The binder covered a mixed surface on the endoribonuclease YbeY from Planctomycetota. Several strands presented hydrophobic side chains next to acidic ones, a neighbouring helix added aromatic residues and an arginine, and a loop carrying proline, leucine and asparagines bordered the site. A 91-residue helical minibinder lay across this surface. All structures and outcomes described here were computed, and none was measured in the laboratory.

Target sequence: MIVEIANLQKHHKIKNSIITRAAKEVLGKKFNDAKLSIAFVDNKEIKKLNNRYFNVNEVTDVIAFPLNNRKSALNGEIVVSVETAVDTAIKENIDVEAEIILYVVHGLLHLLGYRDGDRNDARIMHEKESNILKALGYNVPTVEDGFQ

Starting binder sequence: NKYYKYIVMAFKFALDVALLKNKDPEVRKMVEELIEMVENGEDPEKKLEEGMKSEDPEVRRVAKKLLSILRDLKKSGDGGEYLDYLLETRQ

Predicted starting complex, target first:
């Protein structure tokens, strides 16, 4: 597994070791030959990408773009807005690092084919995200029926 | 041909990210030219092969990586369905 990390923002520190552990937790041994690029940016940069590729002139939390589609070799580009993670964490009174890792995990699950376009798919994806964050040592609120 | 649309879109995304990551003027010049080629429907493979022979080691490093990405995309047989899914769902 190759995980290339680029920190292109100053809103919060990025610990490469936890990003790599998150990728291993999500992908496991099945995708041991995965090639991932994870870039941490501000709202300005991710908004430009969101507009250019999805025709949505709005900030988003994460963009995940597959670079191939082989189940045995997963290649992908993930771009995370740390500025959005900081803003959300402050507003919701949660750990900033946990929010950043959630966006990374969210992007990785999309590369694996998880969906969140309807309520049932979103519930499944959120449950998977919660379990992964707990396995990484984060204290994740359990509010499945009232919060999600 | 949804297959070529996916390859173009995915590679262009990788080029945009490479432009964010690299400050070397010669690297940025190559990547900007590749973006223009891709937008004009041109195959960037020969330009990347030329970059592999650059006197600038940073240009060689980035060209090698981008060429590997491009060739992996060209070998992938299944990108079209994934592109449709990606465009139908919000990030």
């Amino acid at each position: 597994m190759i995980v290339e990390i680029a920190n292109l923002q100053k809103h919060h520190k990025i610990k490469n070791s936890i990003i790599t552990r998150a990728a291993k937790e999500v992908l496991g041994k099945k995708f041991n030959d995965a090639k991932l690029s994870i870039a941490f940016v501000d709202n300005k940069e991710i908004k430009k990408l969101n507009n250019r590729y999805f025709n949505v002139n709005e900030v988003t939390d994460v963009i995940a773009f597959p670079l191939n589609n082989r189940k045995s070799a997963l290649n992908g580009e993930i771009v995370v807005s740390v500025e959005t993670a900081v803003d959300t964490a402050i507003k919701e009174n949660i750990d900033v690092e946990a929010e950043i890792i959630l966006y990374v995990v969210h992007g990785l699950l999309h590369l694996l084919g998880y969906r969140d376009g309807d309520r049932n798919d979103a519930r499944i994806m959120h449950e998977k995200e919660s379990n992964i964050l707990k396995a990484l040592g984060y204290n994740v609120p359990t509010v499945e029926d009232g919060f999600q | 041909n949804k297959y070529y649309k996916y390859i173009v879109m995915a590679f262009k995304f990788a080029l945009d990210v490479a432009l964010l990551k690299n400050k070397d003027p010669e690297v940025r010049k190559m990547v900007e030219e590749l973006i223009e080629m891709v937008e004009n429907g041109e195959d960037p493979e020969k330009k990347l092969e030329e970059g592999m022979k650059s006197e600038d080691p940073e240009v060689r490093r980035v060209a090698k990586k981008l060429l590997s990405i491009l060739r992996d995309l060209k070998k992938s047989g299944d990108g079209g369905e994934y592109l449709d899914y990606l465009l139908e769902t919000r990030q």

In the starting model, binder helix 1 ran along the target's strands and helix, with F13 among the target's L49, Y53, I63, F65, E77 and V79. Binder helices 4 and 5 flanked the target loop from P66 to N69. Each trial made substitutions in the binder and was compared with the working design, the best obtained up to that point.

## Trial 1

A10W/F13V/Q91F likely disfavored complex formation, and by a wide margin. The variant could not be placed reliably on the target, leaving only the old contacts to interpret. Binder A10 had rested against target F65, where tryptophan may have been too bulky, while valine could hardly fill the space occupied by F13. Terminal Q91 had only grazed the target.

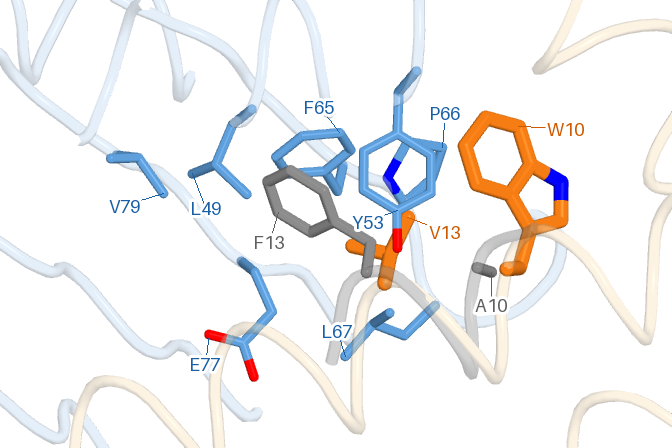
F13V and A10W near target Y53, F65 and V79, with old side chains in gray, new ones in orange and target residues in blue. The close-ups each come from a single predicted structure, whose polar contacts are dashed; the text follows the consensus of the predictions, so the two can differ.

## Trial 2

V17A/K21M/Y82R sharply reduced predicted binding. Binder K21 had formed salt bridges with target E4 and E77 and a hydrogen bond with S37; methionine packed against the same strands but could supply no charge. R82 gained a hydrogen bond to the target's N68 backbone, yet lay near the like-charged R70. Either electrostatic change could have been costly, whereas A17 still touched target E77.

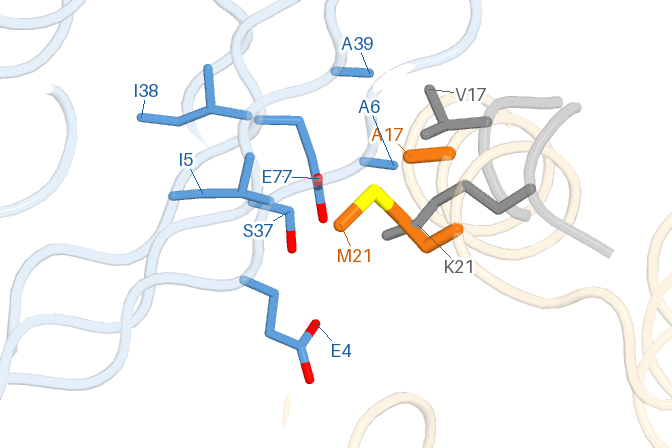
K21M and V17A near target E4, A6, S37 and E77.

## Trial 3

For the A10L/F13V/Y82H variant, the predicted affinity declined steeply. Binder V13 retained target Y53 and F65 but no longer reached L49, I63, E77 or V79, suggesting an underfilled hydrophobic patch. L10 made only marginal contact, and H82 gave up the tyrosine's packing on target P66 and N69.

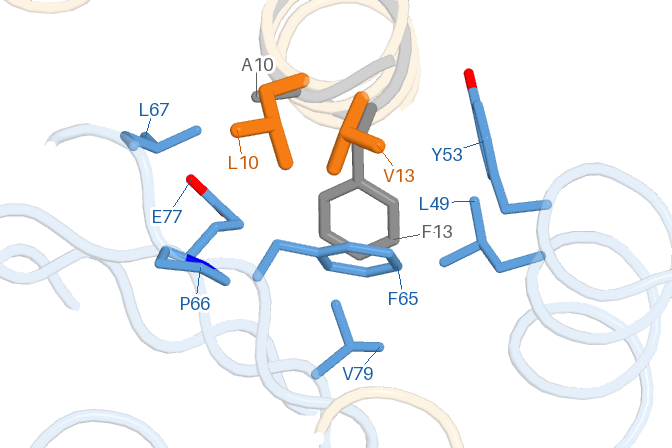
F13V and A10L near target L49, Y53, F65 and V79.

## Trial 4

F13Y/V17A/K65R was predicted to weigh heavily against complex formation. No dependable binding mode emerged. Tyrosine would have brought a hydroxyl into the largely nonpolar surroundings of binder F13, where burial without a partner is costly. However, the smaller side chain facing target E77 and the altered charged group facing E4 may also have contributed.

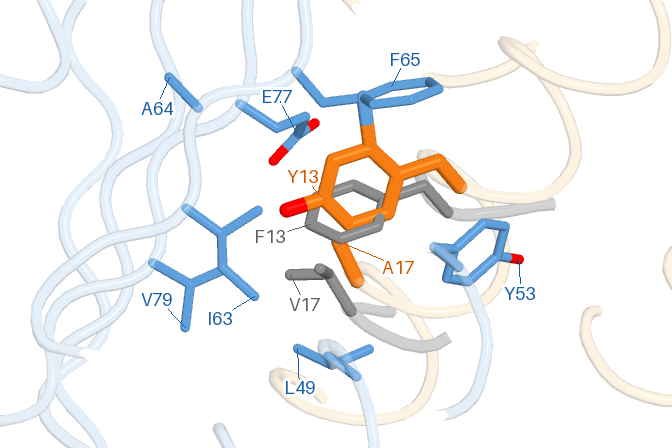
F13Y and V17A near target Y53, I63, F65, E77 and V79.

## Trial 5

The effect of V17Y/L73W/Q91M was a large loss of predicted binding. All three new residues nevertheless made contacts: Y17 hydrogen-bonded to the backbone of target I38 and A39, W73 to that of L67, and the backbone of M91 to T60. Meanwhile, binder A10 lost target F65, K21 its bond to S37, and D72 its bond to N75. The larger side chains may have disturbed the surrounding fit.

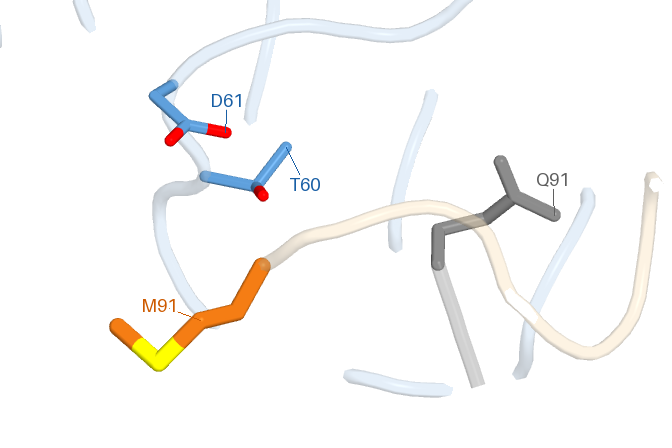
Q91M near target T60 and D61, with the old binder laid onto the new pose.

## Trial 6

With Y6F/S76A/D78Q, the computed affinity fell. Binder F6 still packed on target P66 but lacked the hydroxyl that had bonded to its backbone. A76 likewise lost the serine's bond to the target's N69 backbone, and Q78 kept none of the aspartate's contacts with N69. Together, the substitutions stripped hydrogen bonds from one target loop, a plausible source of the decline.

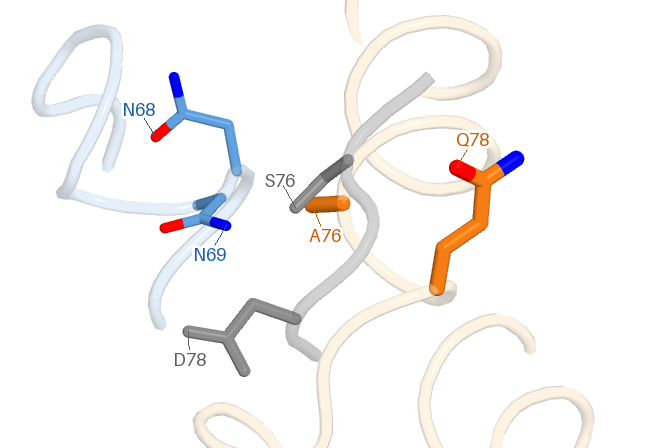
S76A and D78Q near target N68 and N69.

## Trial 7

M9Q/L20Q/I69M probably hindered complex formation severely. The prediction settled on no trustworthy arrangement. Binder M9 had packed on target Y53 and F65, L20 on E45, and I69 on L67. Two of these nonpolar side chains became amides, which are harder to remove from water, although the flexible methionine at position 69 could not be excluded as a cause.

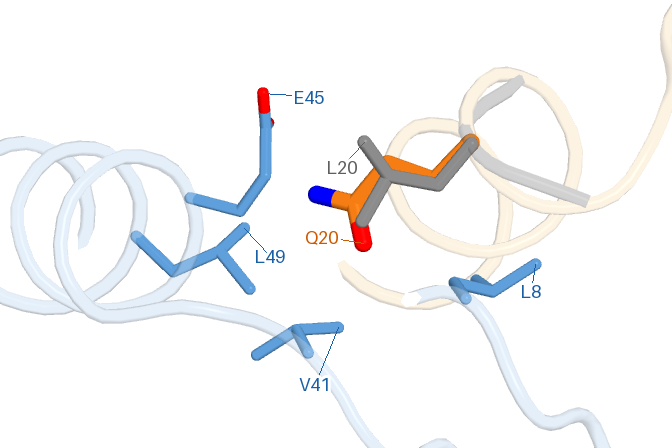
L20Q near target L8, E45 and L49, with the variant laid onto the earlier design's pose.

## Trial 8

I69V/L83V/R90Q boosted predicted binding. The binder shifted on the target, with V69 still against target L67 and V83 now packing on P66, which the leucine had not steadily reached. Q90 exchanged a glancing contact with target D116 for one with Y53. Elsewhere, binder Y6 gained target F65 as A10 lost it, and E39 formed a salt bridge with R52, although K12 also approached that arginine. The smaller side chains may have let the helices settle differently around the loop. All three substitutions entered the working design.

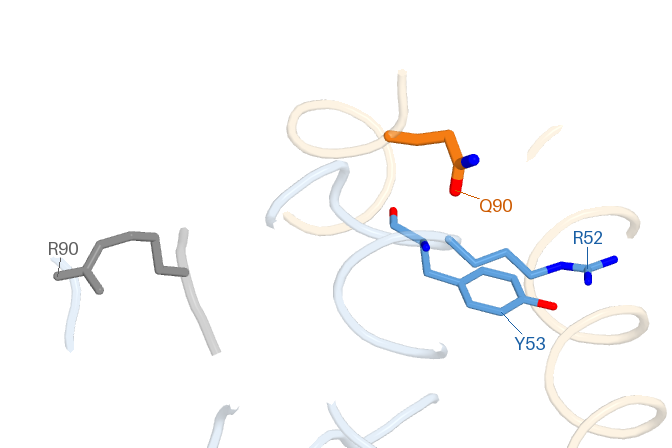
R90Q near target R52 and Y53, with the old binder laid onto the new pose.

## Trial 9

For Y6F/I35V/V69Y, the modelled affinity declined. Binder F6 kept its packing on target P66 but lost both the backbone hydrogen bond and the contact with F65. Y69 found no partner beyond target L67, and position 35 remained peripheral. Y6F had now appeared in two weaker variants, which hinted that the hydroxyl was useful in these poses, though it was never tested alone.

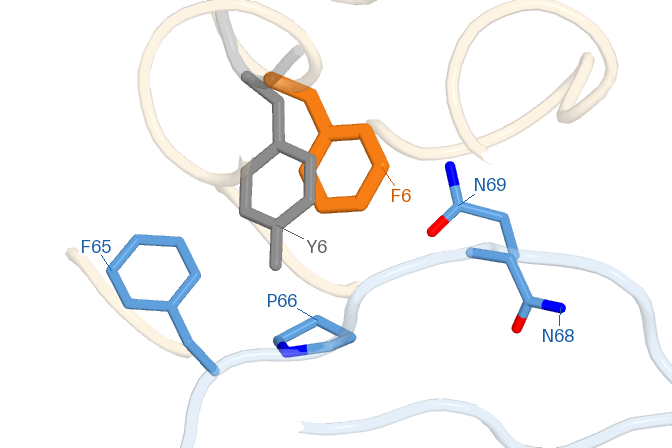
Y6F near target F65 and P66.

## Trial 10

D16F/D72L/T89S was expected to disfavor complex formation strongly. Binder F16 packed on target L49, R52 and Y53, as the aspartate had, but forfeited the salt bridge to R52 and the hydrogen bond to Y53. L72 replaced a hydrogen bond to target N75 with packing, and S89 lost contact with F54. Nonpolar bulk appeared a poor substitute for these polar pairings.

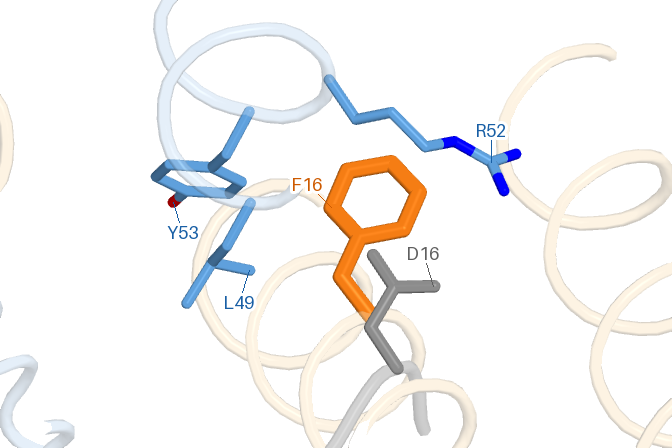
D16F near target L49, R52 and Y53.

## Trial 11

K12L/A14L/D84M strengthened predicted binding. Binder L12 preserved the packing and backbone hydrogen bond with target Y53 while removing a positive charge from beside R52, which plausibly relieved repulsion. L14 reached target L67, whereas M84 made no stable contact. The pose shifted again: binder Y82 gained target N69 and R70, and L86 gained P66. Binder Y6 lost its bond to P66 and K21 its salt bridge to E4, so neither interaction seemed indispensable. All three substitutions were carried forward in the working design.

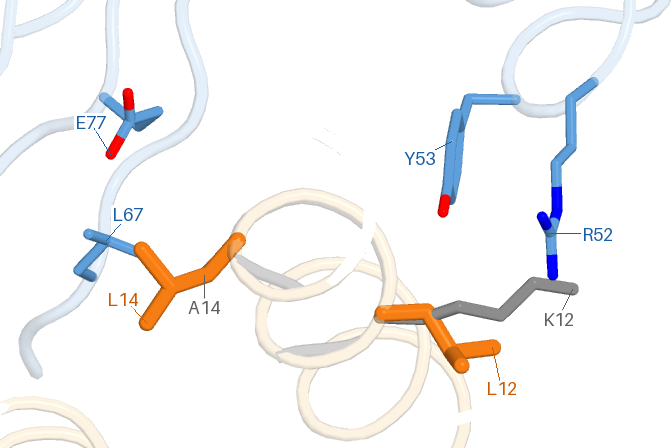
K12L and A14L near target R52, Y53, L67 and E77.

## Trial 12

The predicted affinity of the L20H/S76Q/L86D variant dropped sharply. No credible complex was obtained. Binder L86 had packed between target P66 and L111, a nonpolar setting ill suited to a carboxylate. The more polar histidine facing target E45 and the longer glutamine facing N69 may have added to the penalty.

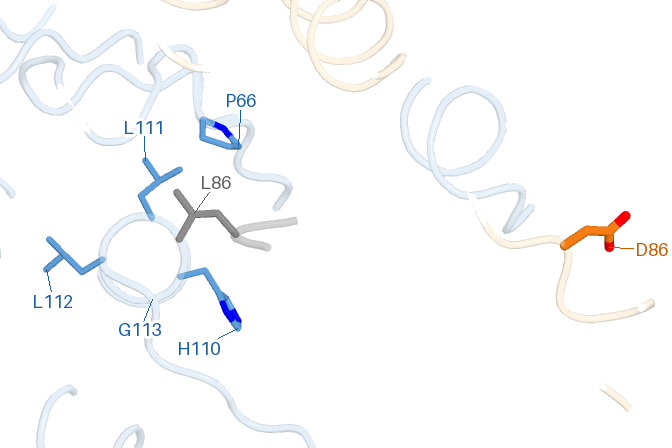
L86D near target P66, H110 and L111, with the variant laid onto the earlier design's pose.

## Trial 13

F13V/L86Y/Q90R likely impaired complex formation greatly. In a shifted pose, binder V13 again retained only target Y53 and F65. Y86 left target P66 and L111, and R90 gained a salt bridge to E99 at the expense of the glutamine's contacts with A64 and H110. Helices 1 and 5 thus both lost packing, for which the new charge pair apparently did not compensate.

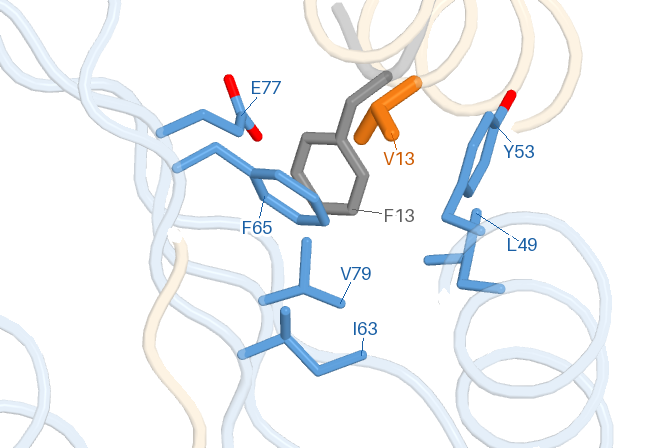
F13V near target L49, Y53, I63, F65, E77 and V79.

## Trial 14

L14A/I35L/K65L left predicted binding essentially as it was. Binder A14 still touched target L67, and L35 stayed at the margin near R52. L65 lost the salt bridge to target E4, but binder K21 and R61 both paired with that glutamate, perhaps making up the difference. The result suggested that leucine at position 14 was not essential. The working design was retained.

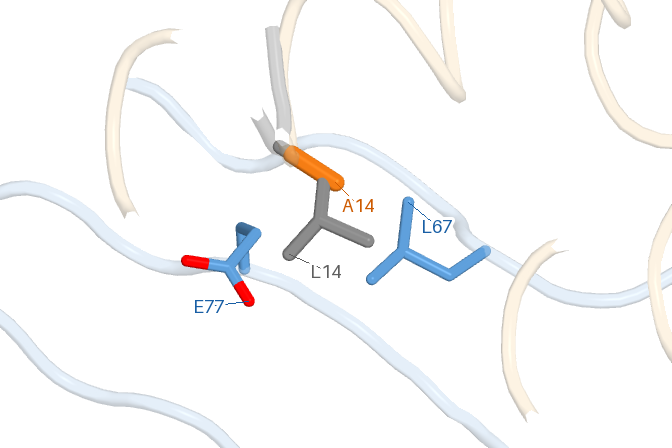
L14A near target L67 and E77.

## Trial 15

For L20V/Y82N/L87A, the computed affinity fell markedly. Binder L87 had packed on target F65 and P66; as the pose changed, A87 lay instead by V62 and H110, and binder V83 and L86 also lost P66. N82 traded packing on target N69 and R70 for a hydrogen bond to the N68 backbone, while V20 kept E45 and added L8. The loss of helix 5's hydrophobic hold around P66 offered the likeliest explanation.

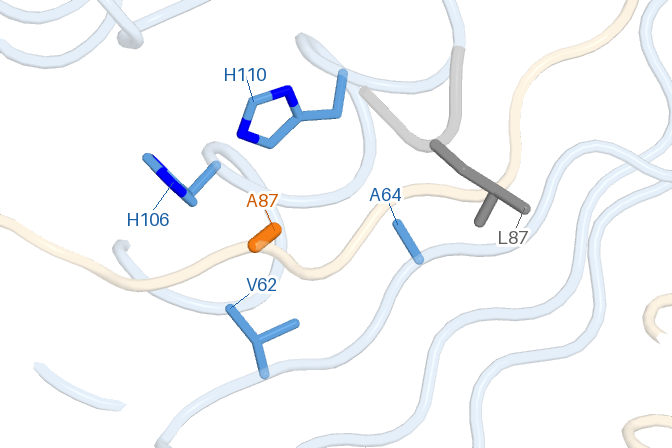
L87A near target V62, A64 and H110, with the old binder laid onto the new pose.

## Trial 16

A10E/L14K/K21S was predicted to disfavor complex formation heavily. The variant found no well-defined position on the target. Charges at binder positions 10 and 14 would have faced the nonpolar stretch from target F65 to L67, and serine was probably too short to preserve the contacts of K21 with A6 and S37.

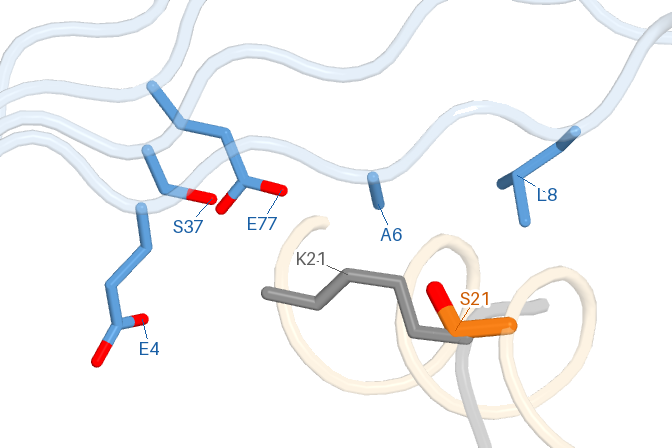
K21S near target E4, A6, S37 and E77.

## Trial 17

L20F/K65R/D78E reduced predicted binding. Binder F20 added target L49 to its contact with E45, R65 formed salt bridges with both E4 and E77, and E78 remained at the edge of the interface. These apparent gains did not explain the decline.

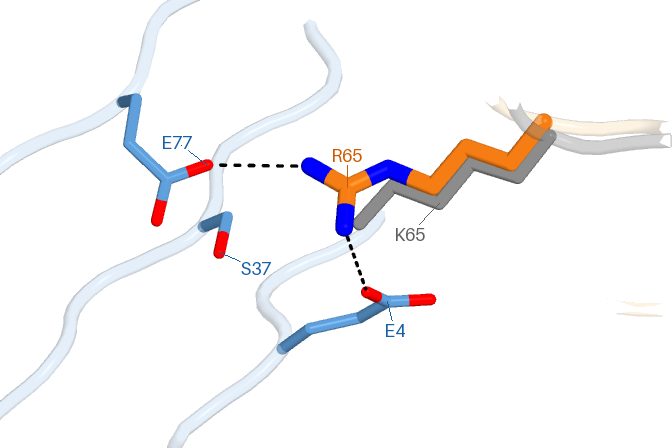
K65R near target E4, S37 and E77.

## The final design and the preferences of the site

The best design came from trial 11 and carried K12L/A14L/I69V/L83V/D84M/R90Q. Its predicted binding surpassed that of the starting design, and its interface was modelled with confidence.

Final binder sequence: NKYYKYIVMAFLFLLDVALLKNKDPEVRKMVEELIEMVENGEDPEKKLEEGMKSEDPEVRRVAKKLLSVLRDLKKSGDGGEYVMYLLETQQ

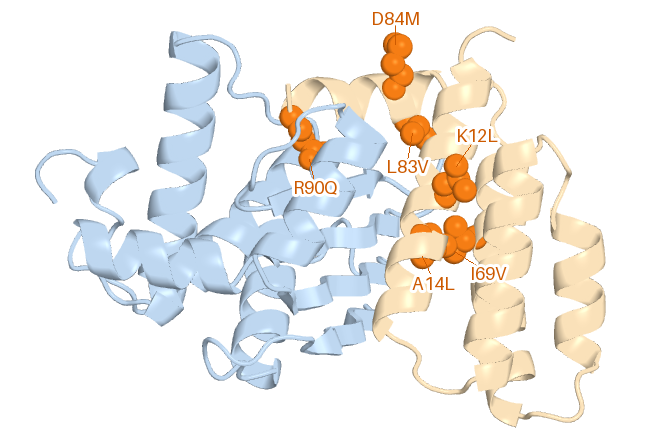
The final complex, with the target in pale blue, the binder in pale orange and the side chains that differ from the start as orange spheres.

Because substitutions were always made in groups, the preferences at single positions remained inferences. The predictions favored phenylalanine at binder position 13, spanning the target patch around L49, Y53, I63, F65 and V79; every variant with valine or tyrosine there fared much worse. Around it, they favored nonpolar M9 against target F65, an uncharged L12 against Y53, a small A10, and medium-sized aliphatic residues at 17 and 20. A second hydrophobic group enclosed the target loop, with binder V69 and L73 on L67, and V83, L86 and L87 on P66. Binder Y82 packed on target N69 and R70, while T89 and Q90 added hydrogen bonds to H110 and A64, respectively.

At the rim, the predictions favored complementary polar groups: binder D16 and E39 opposite target R52, and K21 by S37, with a positive side chain available to E4. They argued against charged or polar groups on the hydrophobic patches, positive charges beside target R52 or R70, and bulky aromatics in place of snug aliphatic residues or of D16. Additional contacts alone did not ensure stronger predicted binding.